User: The target is a DUF2849 domain-containing protein from Erythrobacteraceae.

Target sequence: MSRHSYTGRDGIPRVDIGWDRPLGTYFVQVFHVENGEEVAFLWEGAEHGQITEAAAAVKIAAQYAELPPSLTATLEIDRLRTSAQTDGPAQAAAKRRRFYDPGDGSNGR

Starting antibody Fv, numbered sequentially along each chain: VH: EVQLLESGGGLVQPGGSLRLSCAASGFTFSSYYMNWVRQAPGKGLEWVSSITSDGSYTYYADSVKGRFTISRDNSKNTLYLQMNSLRAEDTAVYYCAGAKDILYIDVWGQGTTVTVSS VL: DIQMTQSPSSLSASVGDRVTITCRSSQRGNNLFNWYQQKPGKAPKLLIFVNSNLESGVPSRFRGSGSETDFTLTISGLQPEDSATYYCQQFYNLLYTFGGGTKVEIK

Modelled complex:
């Protein structure tokens, strides 16, 4: 799973966007403050396979936050890295390597 | 003292056009998410349009989409509504309204009246 | 499109009464509701924002509550100055939807 966080426009404290490998979907979460806590009031990509295109997730998030121009590509790389870490039976038997996320599957704060 | 002052309302025939203006004072206008909300005579409130604080995104109710255009000039502290192809059902008091937050509306003007009639 | 059902459409009550106004949204999920007061000939005024937060300067007799699709404005200890029309408003997916309004009259 990858997660990138941005400060939103117009009083939105946080917008999160990433790839949820178990659900096979990109996701967008938009937060507000409730009782001193950030709570998501919008969650797109909460269901299996709901958002299969990085550009679709970026389009949603861009309405709430200013996003870097490279974000679509970053998200595509995030998804491909998690797929590349999935071994077939023969490959897993031959390698015996632990899985490795090379540095950017985490929040971008 | 926070104020929003609408102007530009009037009587217009169906198919006509009007441009509403809203002058803001007493707050940092460029930090505010802005809206137009209308109220037909004796009826409830109806959201018309919104614009982000930096003007980068605009949103419209289906009833006005393609006919109305919201805009803002942050250097003049002014919000606009260009209304084209006006219909009788557009007859209403039009409120300029906004907030620092997209989720609600906290500052309201007193409204300007638009009457669309033959 | 979101359908908002606000009830009742009007009510008449005495000073000191507790009154309850409800809004129901056709939109499933966690919704964000606001409440506005409008006196005759005046612009609306924000009372409650983001479900239950009281706007600055609004008396504590006003309370917002509810979750998901059903939300309630309660006025405890109704005062003469509370004679007004009350609107709920939902924010969802960059759209704003108002309820039909509730006219509150004081005897």
């Amino acid at each position: 799973m990858s997660r990138h966080s941005y400060t939103g426009r117009d009083g939105i404290p946080r917008v999160d966007i990433g790839w949820d490998r178990p659900l096979g979907t990109y996701f967008v979460q938009v937060f507000h403050v409730e009782n001193g806590e950030e709570v998501a009031f919008l969650w797109e990509g909460a269901e299996h396979g709901q958002i299969t295109e990085a550009a679709a997730a970026v389009k949603i998030a861009a309405q709430y936050a200013e996003l870097p121009p490279s974000l679509t590509a970053t998200l595509e790389i995030d998804r491909l890295r998690t797929s590349a870490q999935t071994d077939g039976p023969a490959q897993a038997a031959a390698k015996r390597r632990r899985f490795y996320d090379p540095g950017d599957g985490s929040n971008g704060r | 003292e926070v104020q929003l002052l609408e102007s530009g309302g009037g009587l217009v025939q169906p198919g006509g056009s009007l441009r509403l203006s809203c002058a803001a004072s007493g707050f940092t206008f460029s930090s505010y998410y802005m809206n137009w909300v209308r109220q037909a005579p004796g009826k409830g409130l109806e959201w018309v349009s919104s614009i982000t604080s930096d003007g980068s995104y605009t949103y419209y109710a289906d009833s006005v989409k393609g006919r109305f255009t919201i805009s803002r000039d942050n250097s003049k502290n002014t919000l606009y509504l260009q209304m084209n192809s006006l219909r009788a059902e557009d007859t209403a008091v039009y409120y300029c309204a906004g907030a620092k937050d997209i989720l609600y509306i906290d500052v309201w003007g007193q409204g300007t009246t638009v009457t669309v009639s033959s | 499109d979101i359908q908002m059902t606000q009830s009742p459409s009007s009510l008449s009550a005495s000073v000191g009464d507790r009154v309850t106004i409800t809004c129901r949204s056709s939109q499933r999920g966690n919704n964000l509701f606001n409440w506005y007061q409008q006196k005759p000939g005046k612009a609306p005024k924000l009372l409650i924002f983001v479900n239950s937060n009281l706007e600055s300067g609004v008396p504590s007799r006003f309370r917002g509550s509810g979750s998901e699709t059903d939300f309630t404005l309660t006025i405890s200890g109704l005062q003469p100055e509370d004679s007004a029309t009350y609107y709920c408003q939902q924010f969802y997916n960059l759209l704003y939807t108002f309820g039909g309004g509730t006219k509150v009259e004081i005897k």

Reply: All structures and outcomes here are computed predictions, with no experimental check.

User: If I introduce heavy-chain Ile102Pro, does predicted binding go down?

Reply: Yes, it drops sharply. In CDR-H3, Ile102 packs against target Ile12 and makes a backbone hydrogen bond with target Asp10. With proline, no reliable pose emerges. Proline lacks an amide hydrogen and restricts the backbone, which may disrupt that pairing of loops.

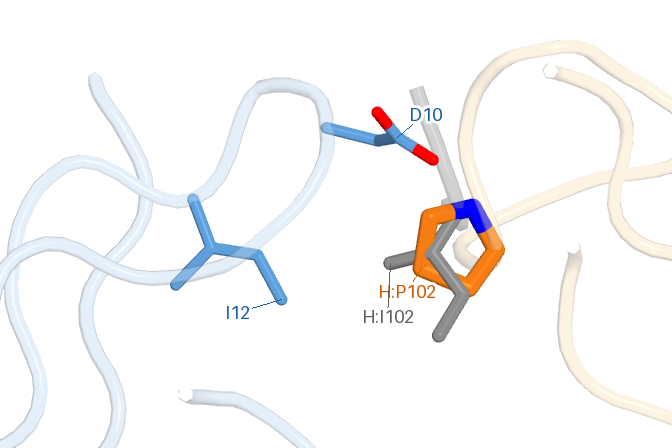
Heavy-chain Ile102Pro near target Asp10 and Ile12, with the old side chain gray, the new one orange and target residues blue. These views use one predicted model apiece and draw its polar contacts as dashes; the description keeps to bonds found in a majority of the models.

User: Is the variant with light-chain Leu94Asn and Leu95Arg a stronger or weaker predicted binder than the starting design?

Reply: Much stronger, and it becomes the current lead. In CDR-L3, Leu94 only packs against Gln63 and Tyr64 on a target helix, whereas asparagine hydrogen-bonds to both and still rests against Tyr64. Position 95 has no lasting target contact either way. The pose shifts, and heavy-chain Tyr57 loses its hydrogen bond to the backbone of target Ala62. An amide plausibly suits these polar partners, but the substitutions' contributions cannot be separated.

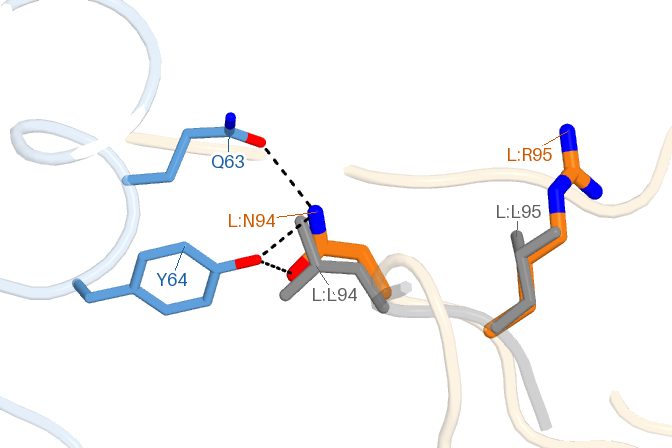
Light-chain Leu94Asn and Leu95Arg with target Gln63 and Tyr64, the old binder overlaid on the new pose.

User: Is complex formation predicted to be favoured or disfavoured by heavy-chain Tyr59Gln with Ile102Lys?

Reply: Strongly disfavoured. In the current lead, CDR-H2 Tyr59 hydrogen-bonds to target Gln63, and Ile102 retains its contacts with target Asp10 and Ile12. The variant cannot be placed with confidence. Lysine may bring charge to a spot suited to nonpolar packing, though the glutamine could also be responsible.

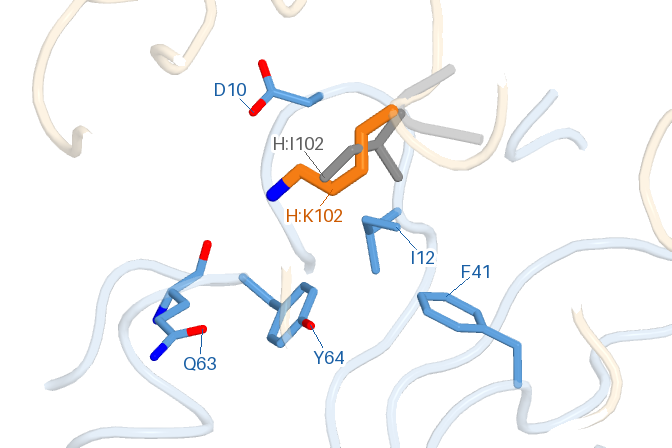
Heavy-chain Ile102Lys among target Asp10, Ile12, Phe41, Gln63 and Tyr64.

User: If light-chain Leu32Ile and Phe91Tyr were made, would you expect a stronger or weaker binder?

Reply: Weaker. CDR-L1 position 32 packs against Phe41, on a target strand, with either side chain. CDR-L3 Phe91 only grazes that ring, while tyrosine sits against it, and heavy-chain Tyr57 regains its bond to target Ala62. These added contacts do not explain the decline.

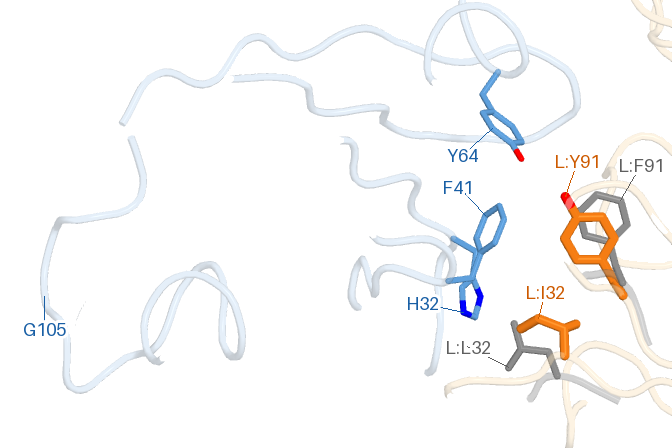
Light-chain Leu32Ile and Phe91Tyr near target His32, Phe41 and Tyr64.

User: If I introduce heavy-chain Ser53Gly and light-chain Leu32Arg, does predicted binding go down?

Reply: Yes, steeply, and the pose becomes uncertain. CDR-H2 Ser53 hydrogen-bonds to target Asp10 through both backbone and side chain, and light-chain Leu32 leans on target Phe41. Glycine removes the hydroxyl, while arginine puts a charge at a hydrophobic contact. Either could be costly.

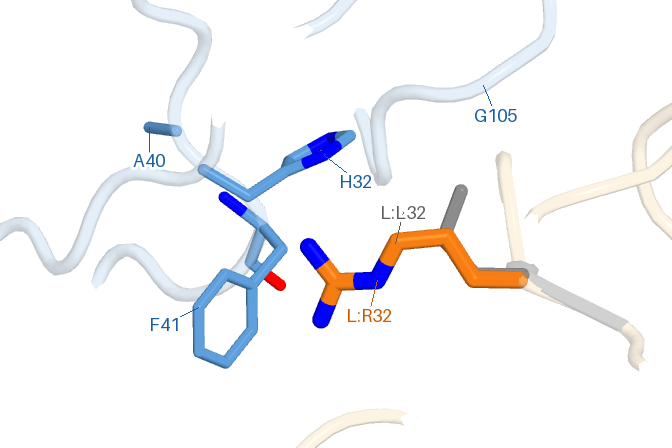
Light-chain Leu32Arg near target His32, Ala40 and Phe41, the variant overlaid on the earlier design's pose.

User: Is the variant with heavy-chain Tyr32Ser and Ser53Ala a stronger or weaker predicted binder than the current lead?

Reply: Much weaker. CDR-H1 Tyr32 brushes target Asp10, and serine loses that contact. Ala53 keeps the backbone hydrogen bond to Asp10 but cannot supply the side-chain one. The pose moves, with heavy-chain Thr52 meeting Asp10 and heavy-chain Tyr57 bonding to target Ala62. The missing serine hydroxyl is a plausible cause, though this pair does not isolate it.

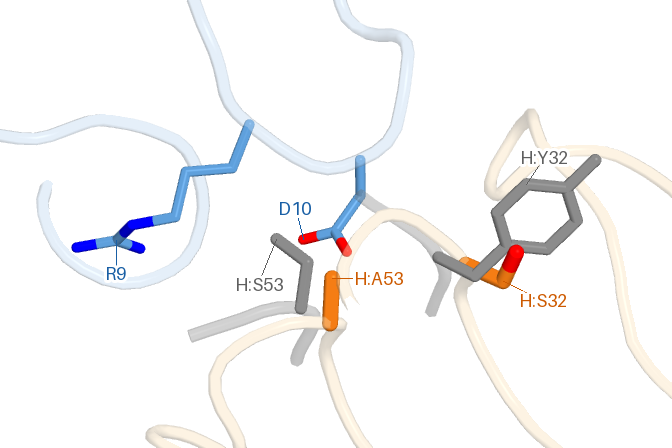
Heavy-chain Ser53Ala and Tyr32Ser near target Arg9 and Asp10.

User: Is complex formation predicted to be favoured or disfavoured by light-chain Asn30Thr with Tyr92Gln?

Reply: Heavily disfavoured, with no dependable pose. Neither Asn30 in CDR-L1 nor Tyr92 in CDR-L3 touches the target consistently in the current lead, so the contacts offer no explanation. They might help shape the antibody's loops.

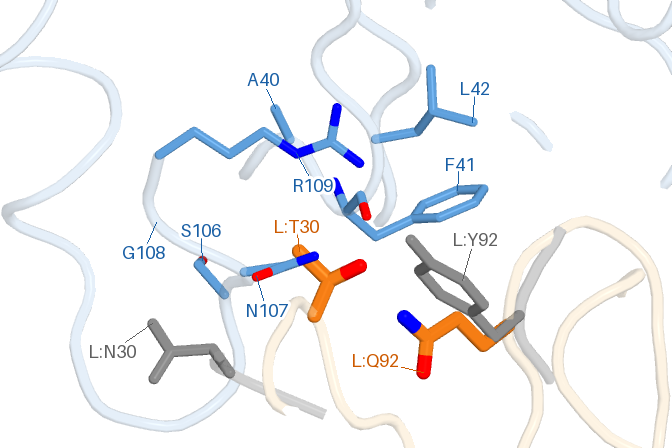
Light-chain Asn30Thr and Tyr92Gln with target Ala40 to Leu42 and Ser106 to Arg109, the variant overlaid on the earlier design's pose.

User: If heavy-chain Tyr33Gly and light-chain Asn94Leu were made, would you expect a stronger or weaker binder?

Reply: Weaker. In CDR-H1, Tyr33 packs against target Asp10, and glycine trades that for a backbone hydrogen bond. Restoring light-chain Leu94 leaves packing against target Gln63 and Tyr64 but removes the hydrogen bonds to both. That fits a preference for asparagine, although losing the tyrosine ring may also matter.

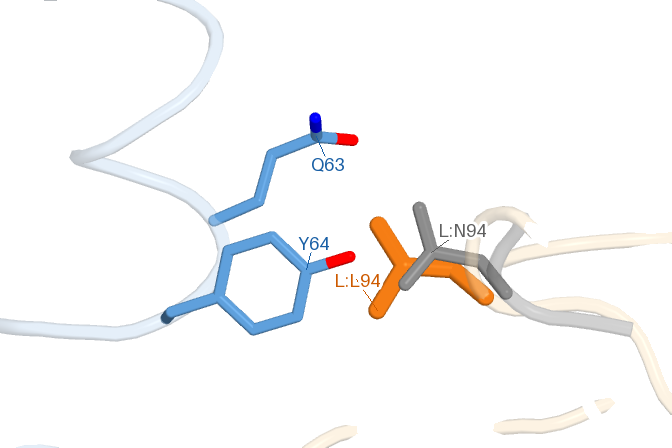
Light-chain Asn94Leu beside target Gln63 and Tyr64.

User: If I introduce heavy-chain Tyr59Arg and light-chain Gly29Asn, does predicted binding go down?

Reply: Yes, it drops. Heavy-chain Arg59 hydrogen-bonds to target Gln63 just as tyrosine does, and CDR-L1 position 29 stays off the target before and after. The contacts leave the loss unexplained.

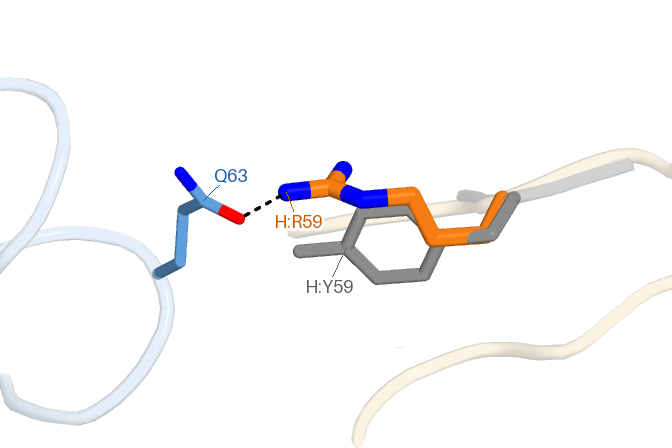
Heavy-chain Tyr59Arg beside target Gln63.

User: Is the variant with heavy-chain Tyr59His and light-chain Asn30Ser a stronger or weaker predicted binder than the current lead?

Reply: Far weaker. Histidine also preserves the hydrogen bond to target Gln63, and light-chain position 30 has no stable contact with either residue. The cause is unclear, but keeping that bond evidently does not guarantee an equally good prediction.

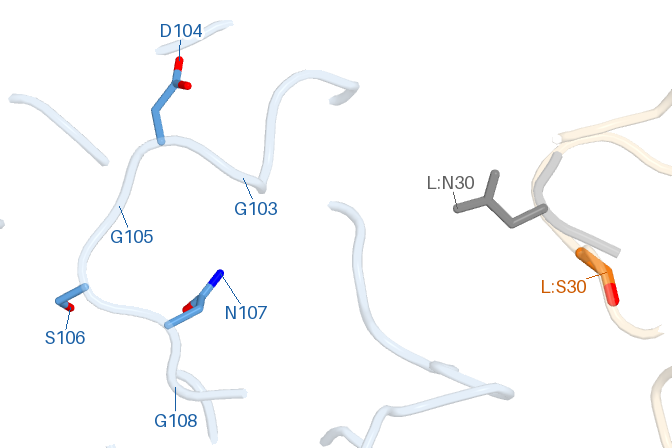
Light-chain Asn30Ser near target Gly103 to Gly108.

User: Is complex formation predicted to be favoured or disfavoured by heavy-chain Ser53His with light-chain Asn30Tyr?

Reply: Strongly disfavoured, and no convincing pose remains. Histidine replaces the small serine that hydrogen-bonds to target Asp10, while tyrosine adds bulk where asparagine has no regular contact. Disturbing the Asp10 site is the more direct explanation, but this trial cannot apportion the loss.

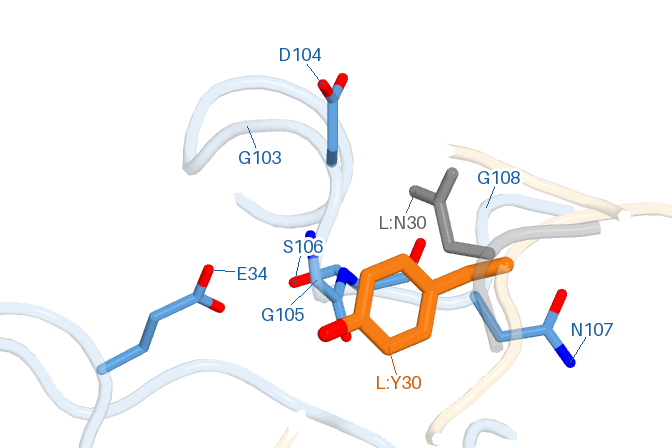
Light-chain Asn30Tyr near target Glu34 and Gly103 to Gly108, the variant overlaid on the earlier design's pose.

User: If heavy-chain Tyr33His and Tyr57Leu were made, would you expect a stronger or weaker binder?

Reply: Much weaker. In the current lead, Tyr33 rests on target Asp10, and CDR-H2 Tyr57 lies against target Ala62 and Gln63. The variant has no trustworthy pose. Both replacements are smaller and may cover those surfaces less well.

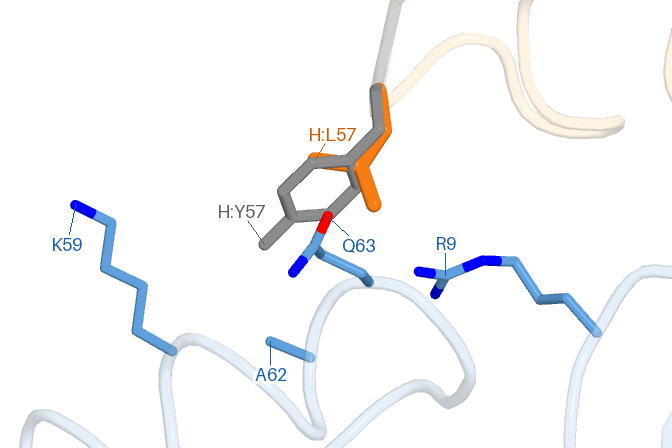
Heavy-chain Tyr57Leu near target Arg9, Ala62 and Gln63, the variant overlaid on the earlier design's pose.

User: If I introduce heavy-chain Ser53His alone, does predicted binding go down?

Reply: Yes, sharply, again without a reliable pose, so this substitution is damaging by itself. The ring probably cannot reproduce serine's close hydrogen bonding to target Asp10. The glycine and alanine variants also fit a need for that hydroxyl, though each carries another substitution.

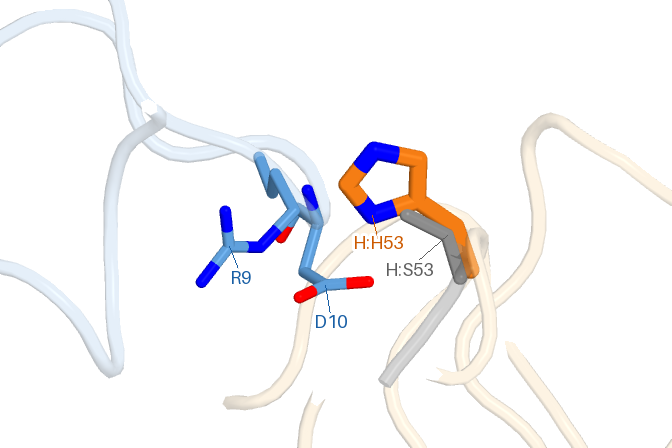
Heavy-chain Ser53His near target Arg9 and Asp10, the variant overlaid on the earlier design's pose.

User: Is the heavy-chain Leu103Met variant a stronger or weaker predicted binder than the current lead?

Reply: Weaker. Both side chains pack from CDR-H3 against the target strand residues His32 and Phe41, but the pose shifts with methionine. Since the partners are unchanged, the reason is uncertain. Branched leucine may fit those rings more snugly than a longer, flexible chain.

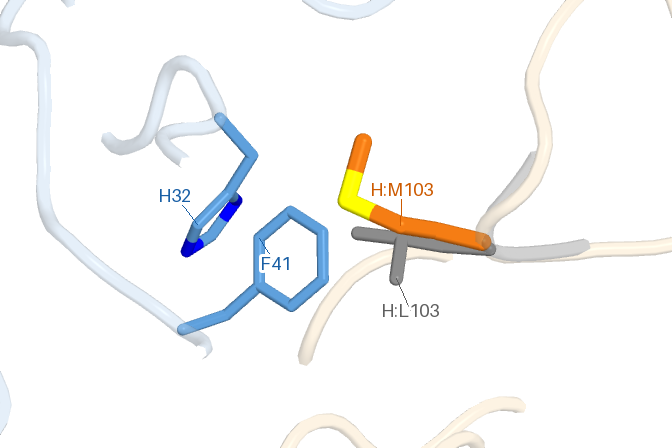
Heavy-chain Leu103Met beside target His32 and Phe41.

User: Is complex formation predicted to be favoured or disfavoured by heavy-chain Tyr33Arg?

Reply: Strongly favoured, and this variant becomes the current lead. Arginine keeps tyrosine's packing against target Asp10 and adds a salt bridge to it. Heavy-chain Thr52 now packs against target Arg9 and Asp10, and heavy-chain Ser53 gains a hydrogen bond to the Asp10 backbone. Meanwhile, heavy-chain Lys100 and Ile102 lose their backbone bonds to target Gly11 and Asp10, respectively.

The gain belongs to this single substitution and probably reflects charge pairing, which glycine cannot offer and mostly neutral histidine offers poorly. It also suggests that proline at heavy-chain 102 costs more than just a backbone bond.

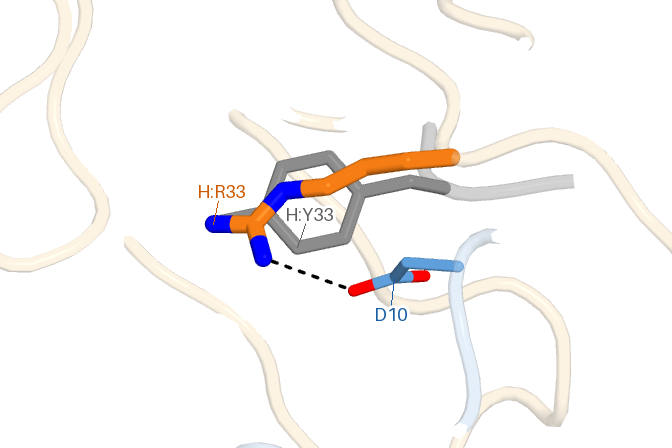
Heavy-chain Tyr33Arg beside target Asp10.

User: If heavy-chain Thr52Ile and Asp54Glu were made, would you expect a stronger or weaker binder?

Reply: Much weaker. In CDR-H2, Thr52 contacts target Arg9 and Asp10, but isoleucine reaches only Arg9. Asp54 packs against Arg9 and forms a salt bridge, whereas glutamate hardly meets it.

The pose shifts, and heavy-chain Ile102 recovers its backbone bond to Asp10. However, heavy-chain Ser53 loses its bond to the Asp10 backbone, heavy-chain Tyr57 leaves Arg9, and heavy-chain Asp101 loses a hydrogen bond to target His32. Side-chain length may matter as much as charge here, though neither substitution is isolated.

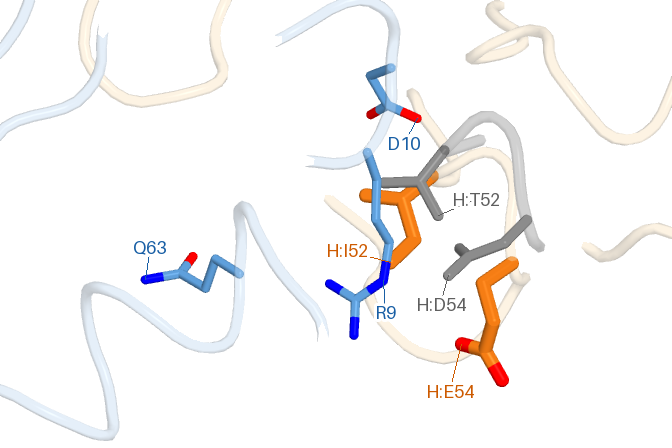
Heavy-chain Thr52Ile and Asp54Glu near target Arg9, Asp10 and Gln63.

User: Which design comes out best, and what does this target want from a binder?

Reply: The best carries heavy-chain Tyr33Arg with light-chain Leu94Asn and Leu95Arg. It is predicted to bind far better than the starting design, with a confidently modelled interface.

Final sequence: VH: EVQLLESGGGLVQPGGSLRLSCAASGFTFSSYRMNWVRQAPGKGLEWVSSITSDGSYTYYADSVKGRFTISRDNSKNTLYLQMNSLRAEDTAVYYCAGAKDILYIDVWGQGTTVTVSS VL: DIQMTQSPSSLSASVGDRVTITCRSSQRGNNLFNWYQQKPGKAPKLLIFVNSNLESGVPSRFRGSGSETDFTLTISGLQPEDSATYYCQQFYNNRYTFGGGTKVEIK

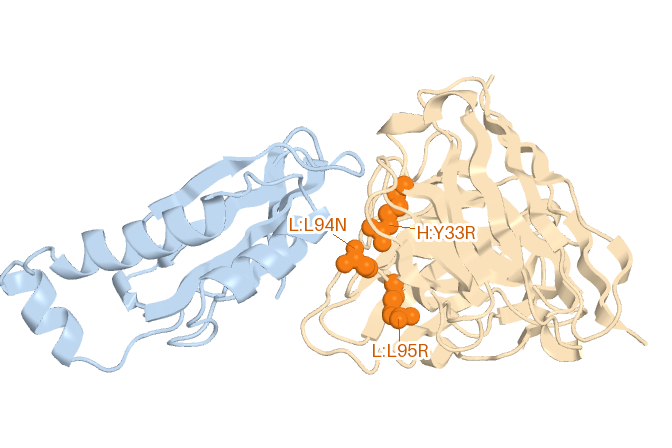
The final complex, with the target pale blue, the binder pale orange and side chains that differ from the start as orange spheres.

At the target's Arg9 and Asp10 loop, the predictions favour complementary charges and small polar side chains. Heavy-chain Arg33 pairs with Asp10 and Asp54 with Arg9, supported by heavy-chain Thr52 and Ser53.

Around target Ile12, His32 and Phe41, they favour nonpolar packing from heavy-chain Ile102 and Leu103 and light-chain Leu32, Val50 and Phe91, with heavy-chain Asp101 hydrogen-bonding to His32. At the target helix, they favour light-chain Asn94 bonding to Gln63 and Tyr64, heavy-chain Tyr59 bonding to Gln63, and heavy-chain Tyr57 covering Ala62 and Gln63.

Among heavy-chain substitutions, the predictions argue most directly against histidine at 53, proline at 102 and methionine at 103. Paired trials also counsel caution about adding charge to the nonpolar contacts, lengthening heavy-chain Asp54, or replacing heavy-chain Tyr59 or light-chain Asn30, even though the latter makes no lasting contact with the target.